User: How can an antibody grip a site where greasy strand residues lie beside a charged loop and exposed backbone? The target is large ribosomal subunit protein bL21 from a Peregrinibacteria bacterium: MIEFAGLKFKEFIMYAIIEDGAHQYKIEKGEILCLESKDIEEGKKFEIKQVLLVMDDKKTEIGAPFVSYTVELKVLRHFRGDKLRIFKKKAKKRYERVQGHRQNYTEVEVLSIKASK

The starting Fv is: VH: QVQLQESGPGLVKPSETLSLTCTVSGYPPGTILIIGWIRQPPGKGLEWIGSIVYAGIPVYNPSLKTRVTISVDTSKNQFSLKLSSVTAADTAVYYCARVLLVRSSPNLLHPSGFDIWGQGTMVTVSS VL: QSALTQPPSASGSPGQSVTISCTGTSSDVGDYDDVSWYQQHPGKAPKLMIYEVSKRPSGVPDRFSGSKSGNTASLTVSGLQAEDEADYYCSSYGSGNTWVFGGGTKLTVL

Structure prediction before any mutation:
């Protein structure tokens, strides 16, 4: 920690890369992000142990495939995303048709990224 | 088999931004990929510019940190290098390369060098 | 301020052995096995020859070997052949996920 004229300088940001379903997410403590739908009540906590990497400005741990860390998350809300346009193939007697498809998401807050025991 | 290809303009004017892309093909999904950018001025040695984990945050050579941005477009498996405020000193061949990851314990990998390199692209900074 | 020091040149006759040194700090070389070596022919990209001080990637002949003592890593090329004429670089992976390269050594086969 370096202080100058009463100011504090933050020297590092620890982050992790987690795997959830088919996706990888870069996360930091306190970050709010959207995951694919979870069947978990708003306000409840859950853990992810599929942590591929933990990194800060001093060290890097890379899993083969997972590092021994646990990420604790809190469910903030569930919602559905915006409608998507889907185009069907055309044929000689066919016409273009647009369909909507909405994805279900769970907004979460990262509470902690800690080494597992 | 993983292959890397650098692309971008070969000529950049002083004070402008050098911008290059590294396209990765043959990469297995679901594995950690780390790409480094290395440059080599004509007749001189290799200099590491920075590295980035796919989906992660870049790390930069401290001597270049204020001018360099490295990023990844995960939808295209493309890694980008931008170097701002260039001078003639930035004239070099620019390489992208994959970091070799070697098992160091039952559940950890360790960076152990650069095992796959692109062919490199020459960038000249000239008025 | 880490730098890896290599001799600017080295030479040997066909069939001889040549050793190229790479000297750094305890954090770059001595304390960890994070040294790698690259061969570069003119106009070509570097090729990884040695990683983790002494290990060879698949396809690298066993006449290329690596070692270290204290803060100095060494690349030895035995049974020297004309095709070994190239530039050789050492590199170290350091704290903070950073990399440094040595200045390079031009190996000439006489």
């Amino acid at each position: 920690m370096i202080e100058f004229a009463g100011l504090k300088f933050k020297e590092f940001i620890m982050y992790a890369i987690i795997e959830d379903g088919a996706h990888q997410y870069k996360i930091e403590k306190g970050e709010i992000l959207c995951l694919e739908s979870k069947d978990i009540e708003e306000g409840k906590k859950f853990e992810i142990k599929q942590v591929l990497l933990v990194m800060d400005d001093k060290k890097t741990e890379i899993g083969a495939p997972f590092v021994s860390y646990t990420v604790e998350l809190k469910v903030l809300r569930h919602f559905r995303g915006d409608k998507l346009r889907i185009f069907k193939k055309k044929a000689k007697k066919r016409y273009e048709r647009v369909q909507g498809h909405r994805q279900n998401y769970t907004e979460v807050e990262v509470l902690s990224i800690k080494a597992s025991k | 088999q993983v292959q890397l290809q650098e692309s971008g303009p070969g000529l950049v004017k002083p004070s402008e931004t050098l911008s290059l892309t590294c396209t990765v093909s043959g990469y297995p999904p679901g594995t950690i990929l780390i790409i480094g950018w290395i440059r080599q001025p004509p007749g001189k040695g290799l200099e590491w510019i920075g590295s980035i984990v796919y989906a992660g945050i870049p790390v930069y050579n401290p001597s270049l940190k204020t001018r360099v941005t490295i990023s990844v477009d995960t939808s295209k498996n493309q890694f980008s290098l931008k170097l701002s405020s260039v001078t003639a000193a930035d004239t070099a061949v620019y390489y992208c390369a994959r970091v070799l990851l070697v098992r160091s314990s039952p559940n950890l990998l360790h960076p152990s060098g650069f095992d796959i390199w692109g062919q490199g692209t020459m960038v000249t900074v000239s008025s | 301020q880490s730098a890896l020091t290599q001799p600017p040149s080295a030479s040997g006759s066909p069939g001889q052995s040549v050793t190229i040194s790479c000297t750094g700090t305890s954090s770059d070389v001595g304390d960890y096995d994070d040294v790698s070596w690259y061969q570069q022919h003119p106009g070509k990209a570097p090729k990884l020859m040695i990683y983790e001080v002494s290990k060879r990637p698949s396809g690298v002949p066993d006449r290329f070997s690596g070692s270290k003592s204290g803060n100095t890593a060494s690349l030895t090329v035995s049974g020297l052949q004309a095709e070994d004429e190239a530039d050789y670089y050492c590199s170290s992976y350091g704290s903070g996920n950073t990399w440094v390269f040595g200045g390079g050594t031009k190996l000439t086969v006489l």

Model: It has to cover nonpolar side chains while satisfying nearby polar groups. All structures and binding changes here are model predictions, not observations. Numbering is sequential along each chain, with binder residues marked VH or VL.

Initially, VH Ile32, Val53 and Ile57 cover the target's strands, while VH CDR3 follows its Ile62 to Ser68 stretch.

User: What happens with VH isoleucine 57 to methionine, arginine 103 to phenylalanine and leucine 108 to isoleucine?

Model: The variant is predicted to bind far more weakly. VH Ile57 originally rests against target Tyr15 and Lys26, and VH Leu108 against Val67. The model cannot place the variant reliably, so the cause is unclear.

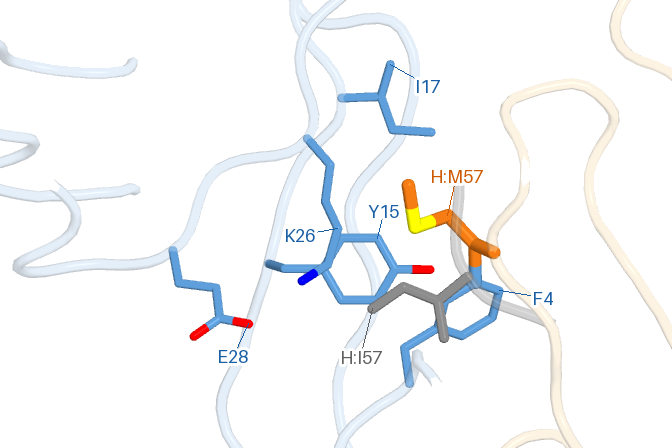
VH isoleucine 57 to methionine near target Tyr15 and Lys26, with the old side chain gray, the new orange and target residues blue. In every panel, a dashed line is a polar contact in that particular model; a bond that most other predictions lack is treated as absent in the text.

User: And VH glycine 56 to leucine with leucine 109 to serine?

Model: These are expected to hurt badly, and the binding geometry becomes uncertain. Serine may cover target Ile62, Gly63 and Ala64 poorly, or the added bulk at VH 56 may crowd Tyr15 and Lys26.

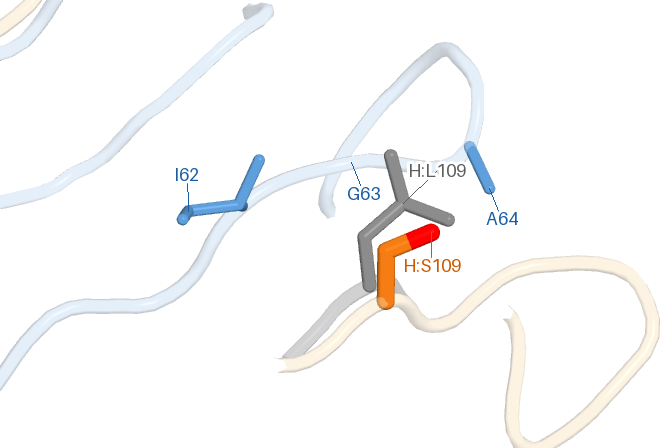
VH leucine 109 to serine, overlaid on the earlier pose beside target Ile62 and Ala64.

User: What about VH alanine 55 to histidine, isoleucine 57 to serine and valine 59 to tryptophan?

Model: Predicted binding is about unchanged, so the starting design stays. The histidine meets target Gln24, the serine hydrogen-bonds to Lys26, and the tryptophan reaches Met55. Losses, including VH Asn107's bond to Ser68, may offset these gains.

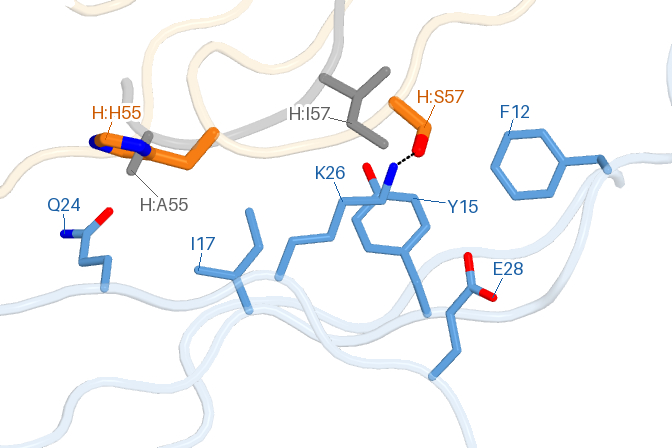
VH isoleucine 57 to serine and alanine 55 to histidine near target Tyr15, Gln24 and Lys26.

User: VH leucine 108 to phenylalanine with VL tyrosine 93 to lysine?

Model: The calculation strongly disfavors the pair and yields no dependable pose. A rigid ring may not fit where leucine meets target Val67, though losing the tyrosine near Thr60 could also matter.

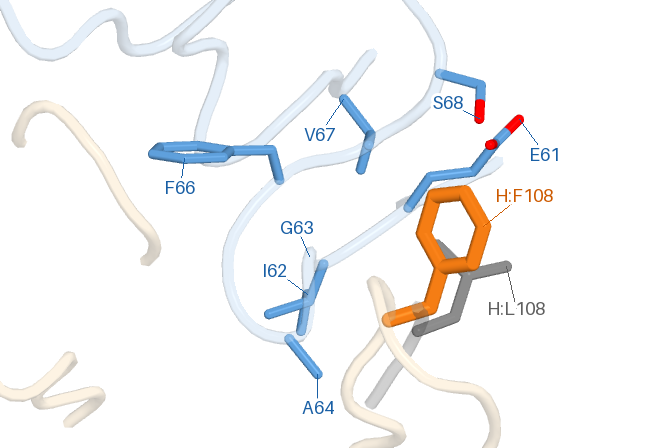
VH leucine 108 to phenylalanine, overlaid on the earlier pose near target Val67.

User: VH isoleucine 32 to leucine and arginine 103 to lysine, plus VL glycine 96 to histidine?

Model: This is predicted to impair binding. VH Ile32 sits against target Leu52 and Ile62, whereas leucine only grazes them, suggesting that branching matters. The other positions keep their marginal contacts.

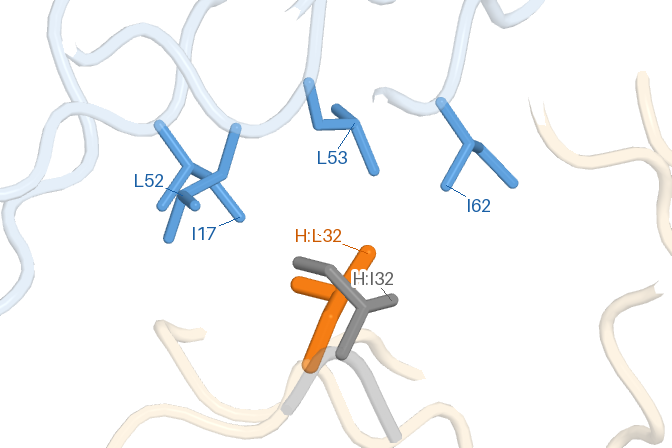
VH isoleucine 32 to leucine beside target Leu52 and Ile62.

User: How do VH asparagine 107 to histidine and leucine 109 to tyrosine fare?

Model: Together they are expected to hurt. Both keep their backbone bonds, and tyrosine still covers target Ile62. Histidine loses the hydrogen bond to Ser68, a possible cause.

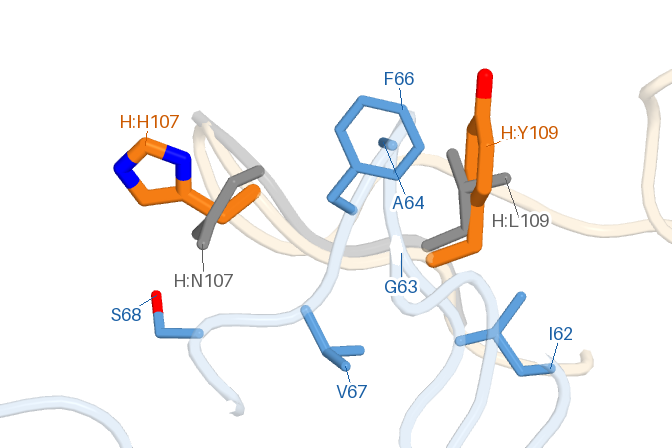
VH leucine 109 to tyrosine and asparagine 107 to histidine along target Ile62 to Ser68.

User: VH valine 53 to leucine and leucine 101 to phenylalanine, with VL glycine 96 to tyrosine?

Model: Much weaker binding is predicted, without a trustworthy pose. VH Val53 already contacts target Ile17 and Leu53, and VH Leu101 contacts Ile62. Every substitution adds bulk, so crowding is plausible.

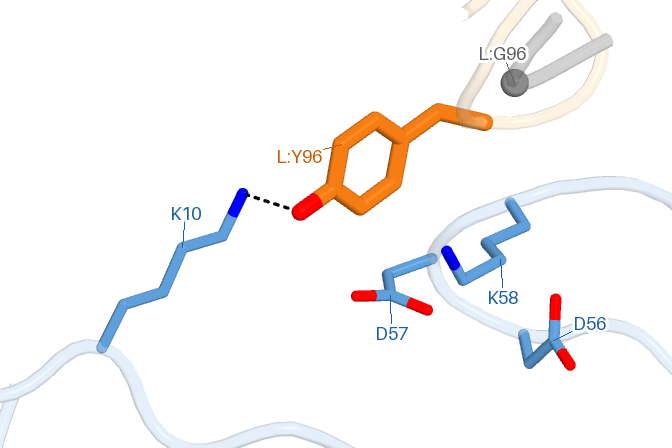
VL glycine 96 to tyrosine near target Asp57 and Lys58.

User: VH isoleucine 34 to leucine and proline 111 to glutamine, with VL serine 95 to phenylalanine?

Model: The set is heavily disfavored by the calculation, and its placement is unresolved. Polar glutamine may be a poor replacement for proline against target Ile62, but nothing isolates it.

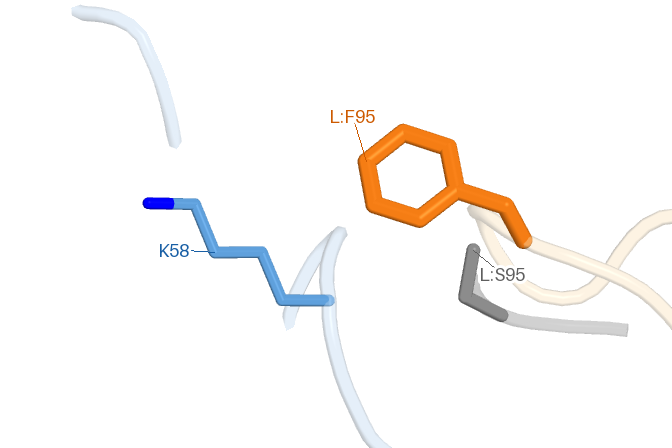
VL serine 95 to phenylalanine, overlaid on the earlier pose near target Lys58.

User: VH isoleucine 32 to tryptophan and asparagine 107 to glutamate, with VL asparagine 97 to lysine?

Model: These are predicted to impair binding severely. With no reliable pose, I can only infer that tryptophan may crowd target Leu52 and Ile62, or that the new charges are poorly placed.

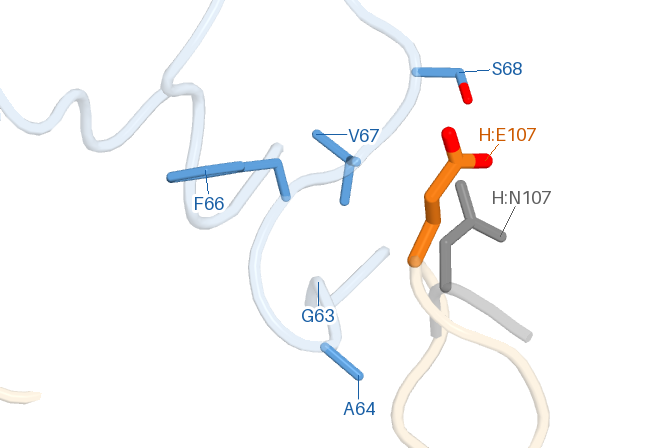
VH asparagine 107 to glutamate, overlaid on the earlier pose near target Ala64 and Ser68.

User: VH asparagine 107 to arginine with VL tyrosine 32 to leucine?

Model: This variant is predicted to bind more tightly and becomes the best design so far. Arginine keeps asparagine's hydrogen bonds to target Ala64 and Ser68, while VL 32 has no lasting contact either way. The contacts don't explain the gain.

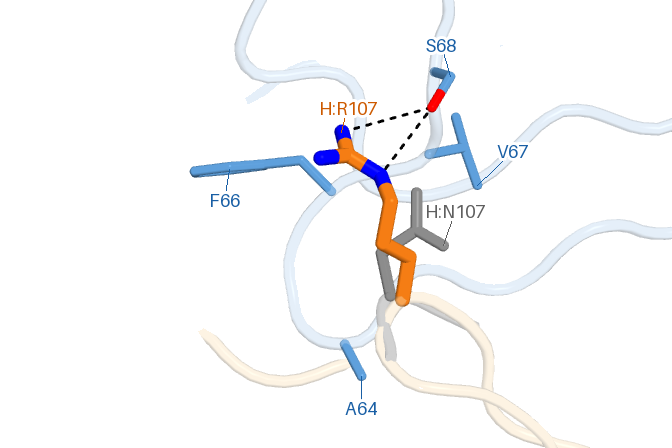
VH asparagine 107 to arginine beside target Ala64 and Ser68.

User: From there, VH glycine 56 to methionine and leucine 108 to tryptophan, with VL asparagine 97 to lysine?

Model: They are expected to hurt greatly, leaving the pose in doubt. VL Asn97 now touches target Met55 and hydrogen-bonds to Thr60. Lysine may lose that fit, or either enlarged VH side chain may clash.

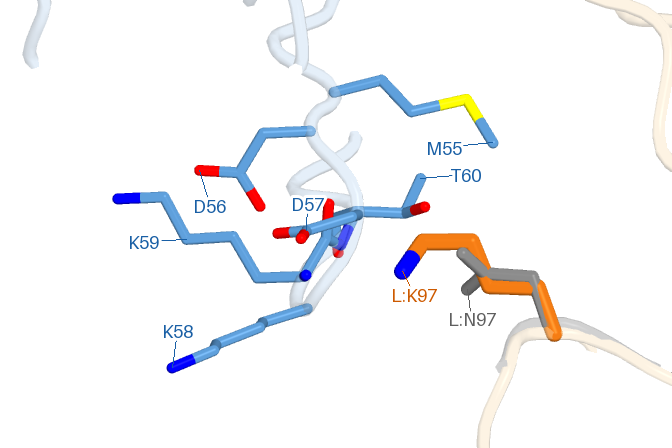
VL asparagine 97 to lysine, overlaid on the earlier pose near target Met55 and Thr60.

User: VH valine 102 to threonine with VL tryptophan 99 to phenylalanine?

Model: The calculation is essentially indifferent, so neither is kept. Both positions lack persistent target contact before and after, which may explain the tolerance.

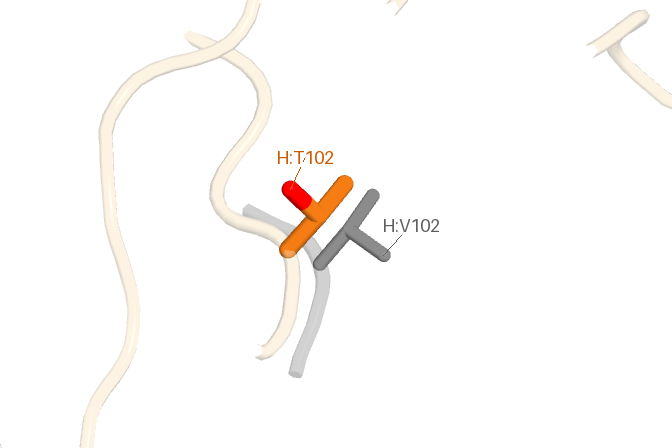
VH valine 102 to threonine, with no target residue close enough to draw.

User: VH threonine 31 to lysine, histidine 110 to lysine and proline 111 to isoleucine?

Model: These are expected to help, and all carry forward. VH Ile111 maintains nonpolar contact with target Ile62, VH Lys31's backbone bonds to Gln24, and VH Lys110 stays off the target. VL Asn97 also gains a bond to Asp56's backbone. No substitution can claim the credit alone.

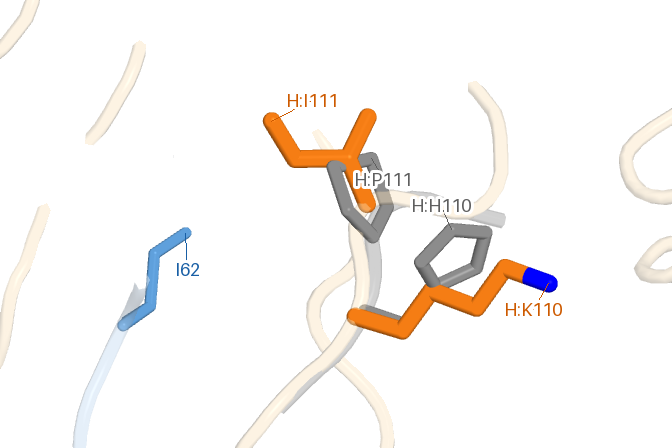
VH proline 111 to isoleucine and histidine 110 to lysine near target Ile62.

User: VH tyrosine 54 to arginine, with VL glycine 94 to leucine and threonine 98 to isoleucine?

Model: The calculation favors this variant, making it the best design so far. The new side chains scarcely engage the target, so the effect may be indirect. VL Gly96 pairs backbones with target Lys58, VH Leu108 settles against Val67, and VH Gly30 takes over the bond to Gln24.

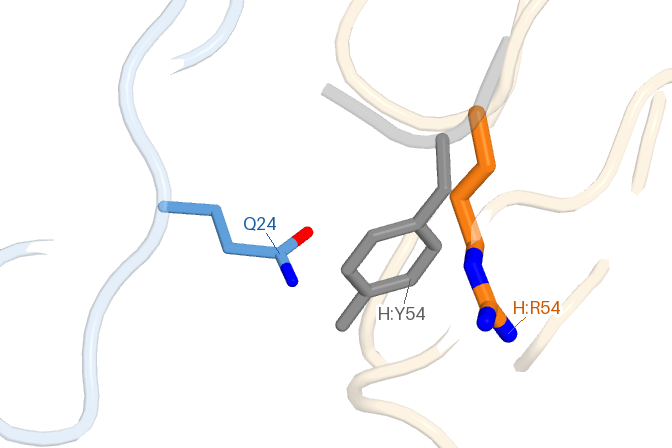
VH tyrosine 54 to arginine near target Gln24.

User: VH glycine 30 to tyrosine with VL serine 95 to lysine?

Model: Predicted binding holds about level, and the pair is set aside. Tyrosine loses the bond to target Gln24, but VH Lys31 recovers it and forms a salt bridge with Glu19, perhaps compensating. VL 95 still only brushes Lys58.

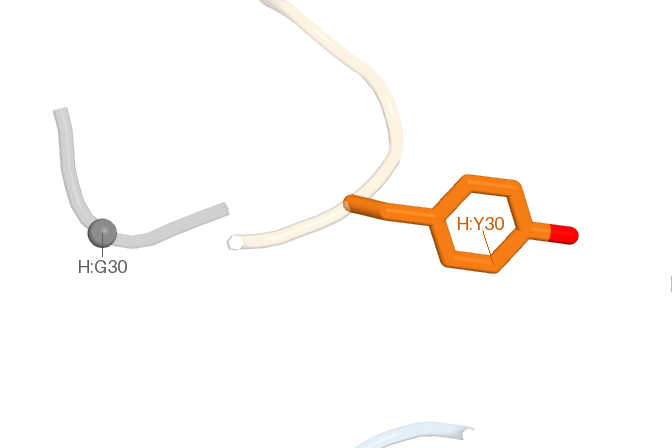
VH glycine 30 to tyrosine, with the old binder overlaid on the new pose and no target residue close enough to draw.

User: VH leucine 109 to isoleucine with VL glycine 96 to alanine?

Model: The variant is predicted to bind much more weakly. Isoleucine still touches target Ile62 and Ala64, but backbone pairing disappears between VH 109 and Ile62, VH Arg107 and Ala64, and VL 96 and Lys58. Branching next to the backbone, or losing glycine's flexibility, may distort these loops.

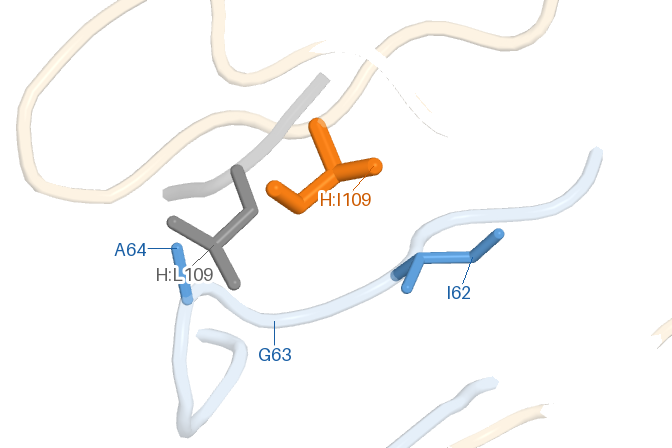
VH leucine 109 to isoleucine beside target Ile62 and Ala64.

User: VH lysine 31 to proline with isoleucine 57 to leucine?

Model: This is predicted to improve binding, and both are kept. Leucine loses the backbone bond to target Tyr15 but lies against Tyr15, Lys26 and now Met55, while VH Val53 and Ala55 close onto Ile17. Broader nonpolar coverage may be responsible, though the proline, which makes no lasting contact, could help by stiffening its loop.

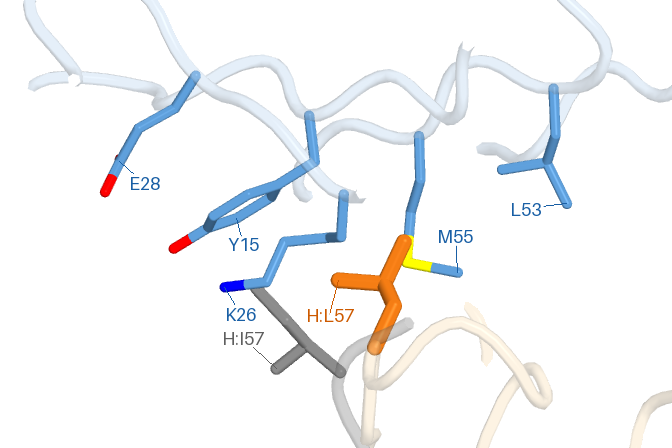
VH isoleucine 57 to leucine near target Tyr15, Lys26 and Met55.

User: Which design is best overall, and what does this target want?

Model: That last variant, predicted to bind far more tightly than the start, with a confidently modelled interface: VH: QVQLQESGPGLVKPSETLSLTCTVSGYPPGPILIIGWIRQPPGKGLEWIGSIVRAGLPVYNPSLKTRVTISVDTSKNQFSLKLSSVTAADTAVYYCARVLLVRSSPRLLKISGFDIWGQGTMVTVSS VL: QSALTQPPSASGSPGQSVTISCTGTSSDVGDLDDVSWYQQHPGKAPKLMIYEVSKRPSGVPDRFSGSKSGNTASLTVSGLQAEDEADYYCSSYLSGNIWVFGGGTKLTVL

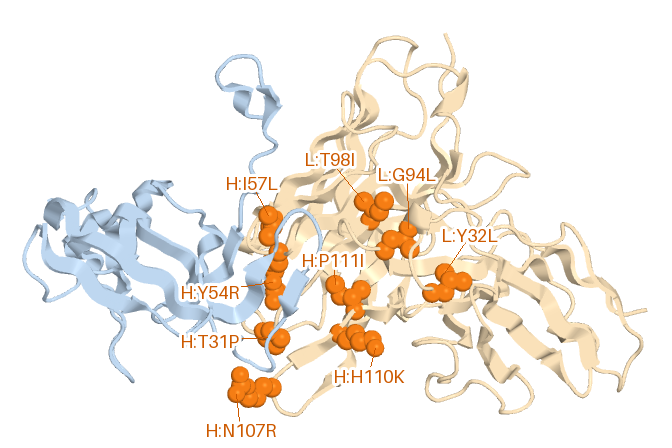
The final complex, with target pale blue, binder pale orange and side chains that differ from the start as orange spheres.

The predictions favor modest aliphatic side chains over the target's strands: VH Ile32 on Leu52, Leu53 and Ile62, VH Val53 on Ile17 and Leu53, VH Leu57 on Tyr15 and Met55, and VH Leu109 and Ile111 on Ile62. VH Leu108 covers Val67 in the loop beyond.

They also favor backbone pairing, from VH Leu109 to target Ile62, VH Arg107 to Ala64 and VL Gly96 to Lys58. Polar side chains complete the interface, with VH Arg107 bonding to Ser68, and VL Tyr93 and Asn97 to Thr60.

They argue against enlarging VH Gly56 or VL Gly96, replacing VH Ile32, Leu108 or Leu109, and putting lysine at VL 97. Because substitutions always come in groups, each warning is an inference.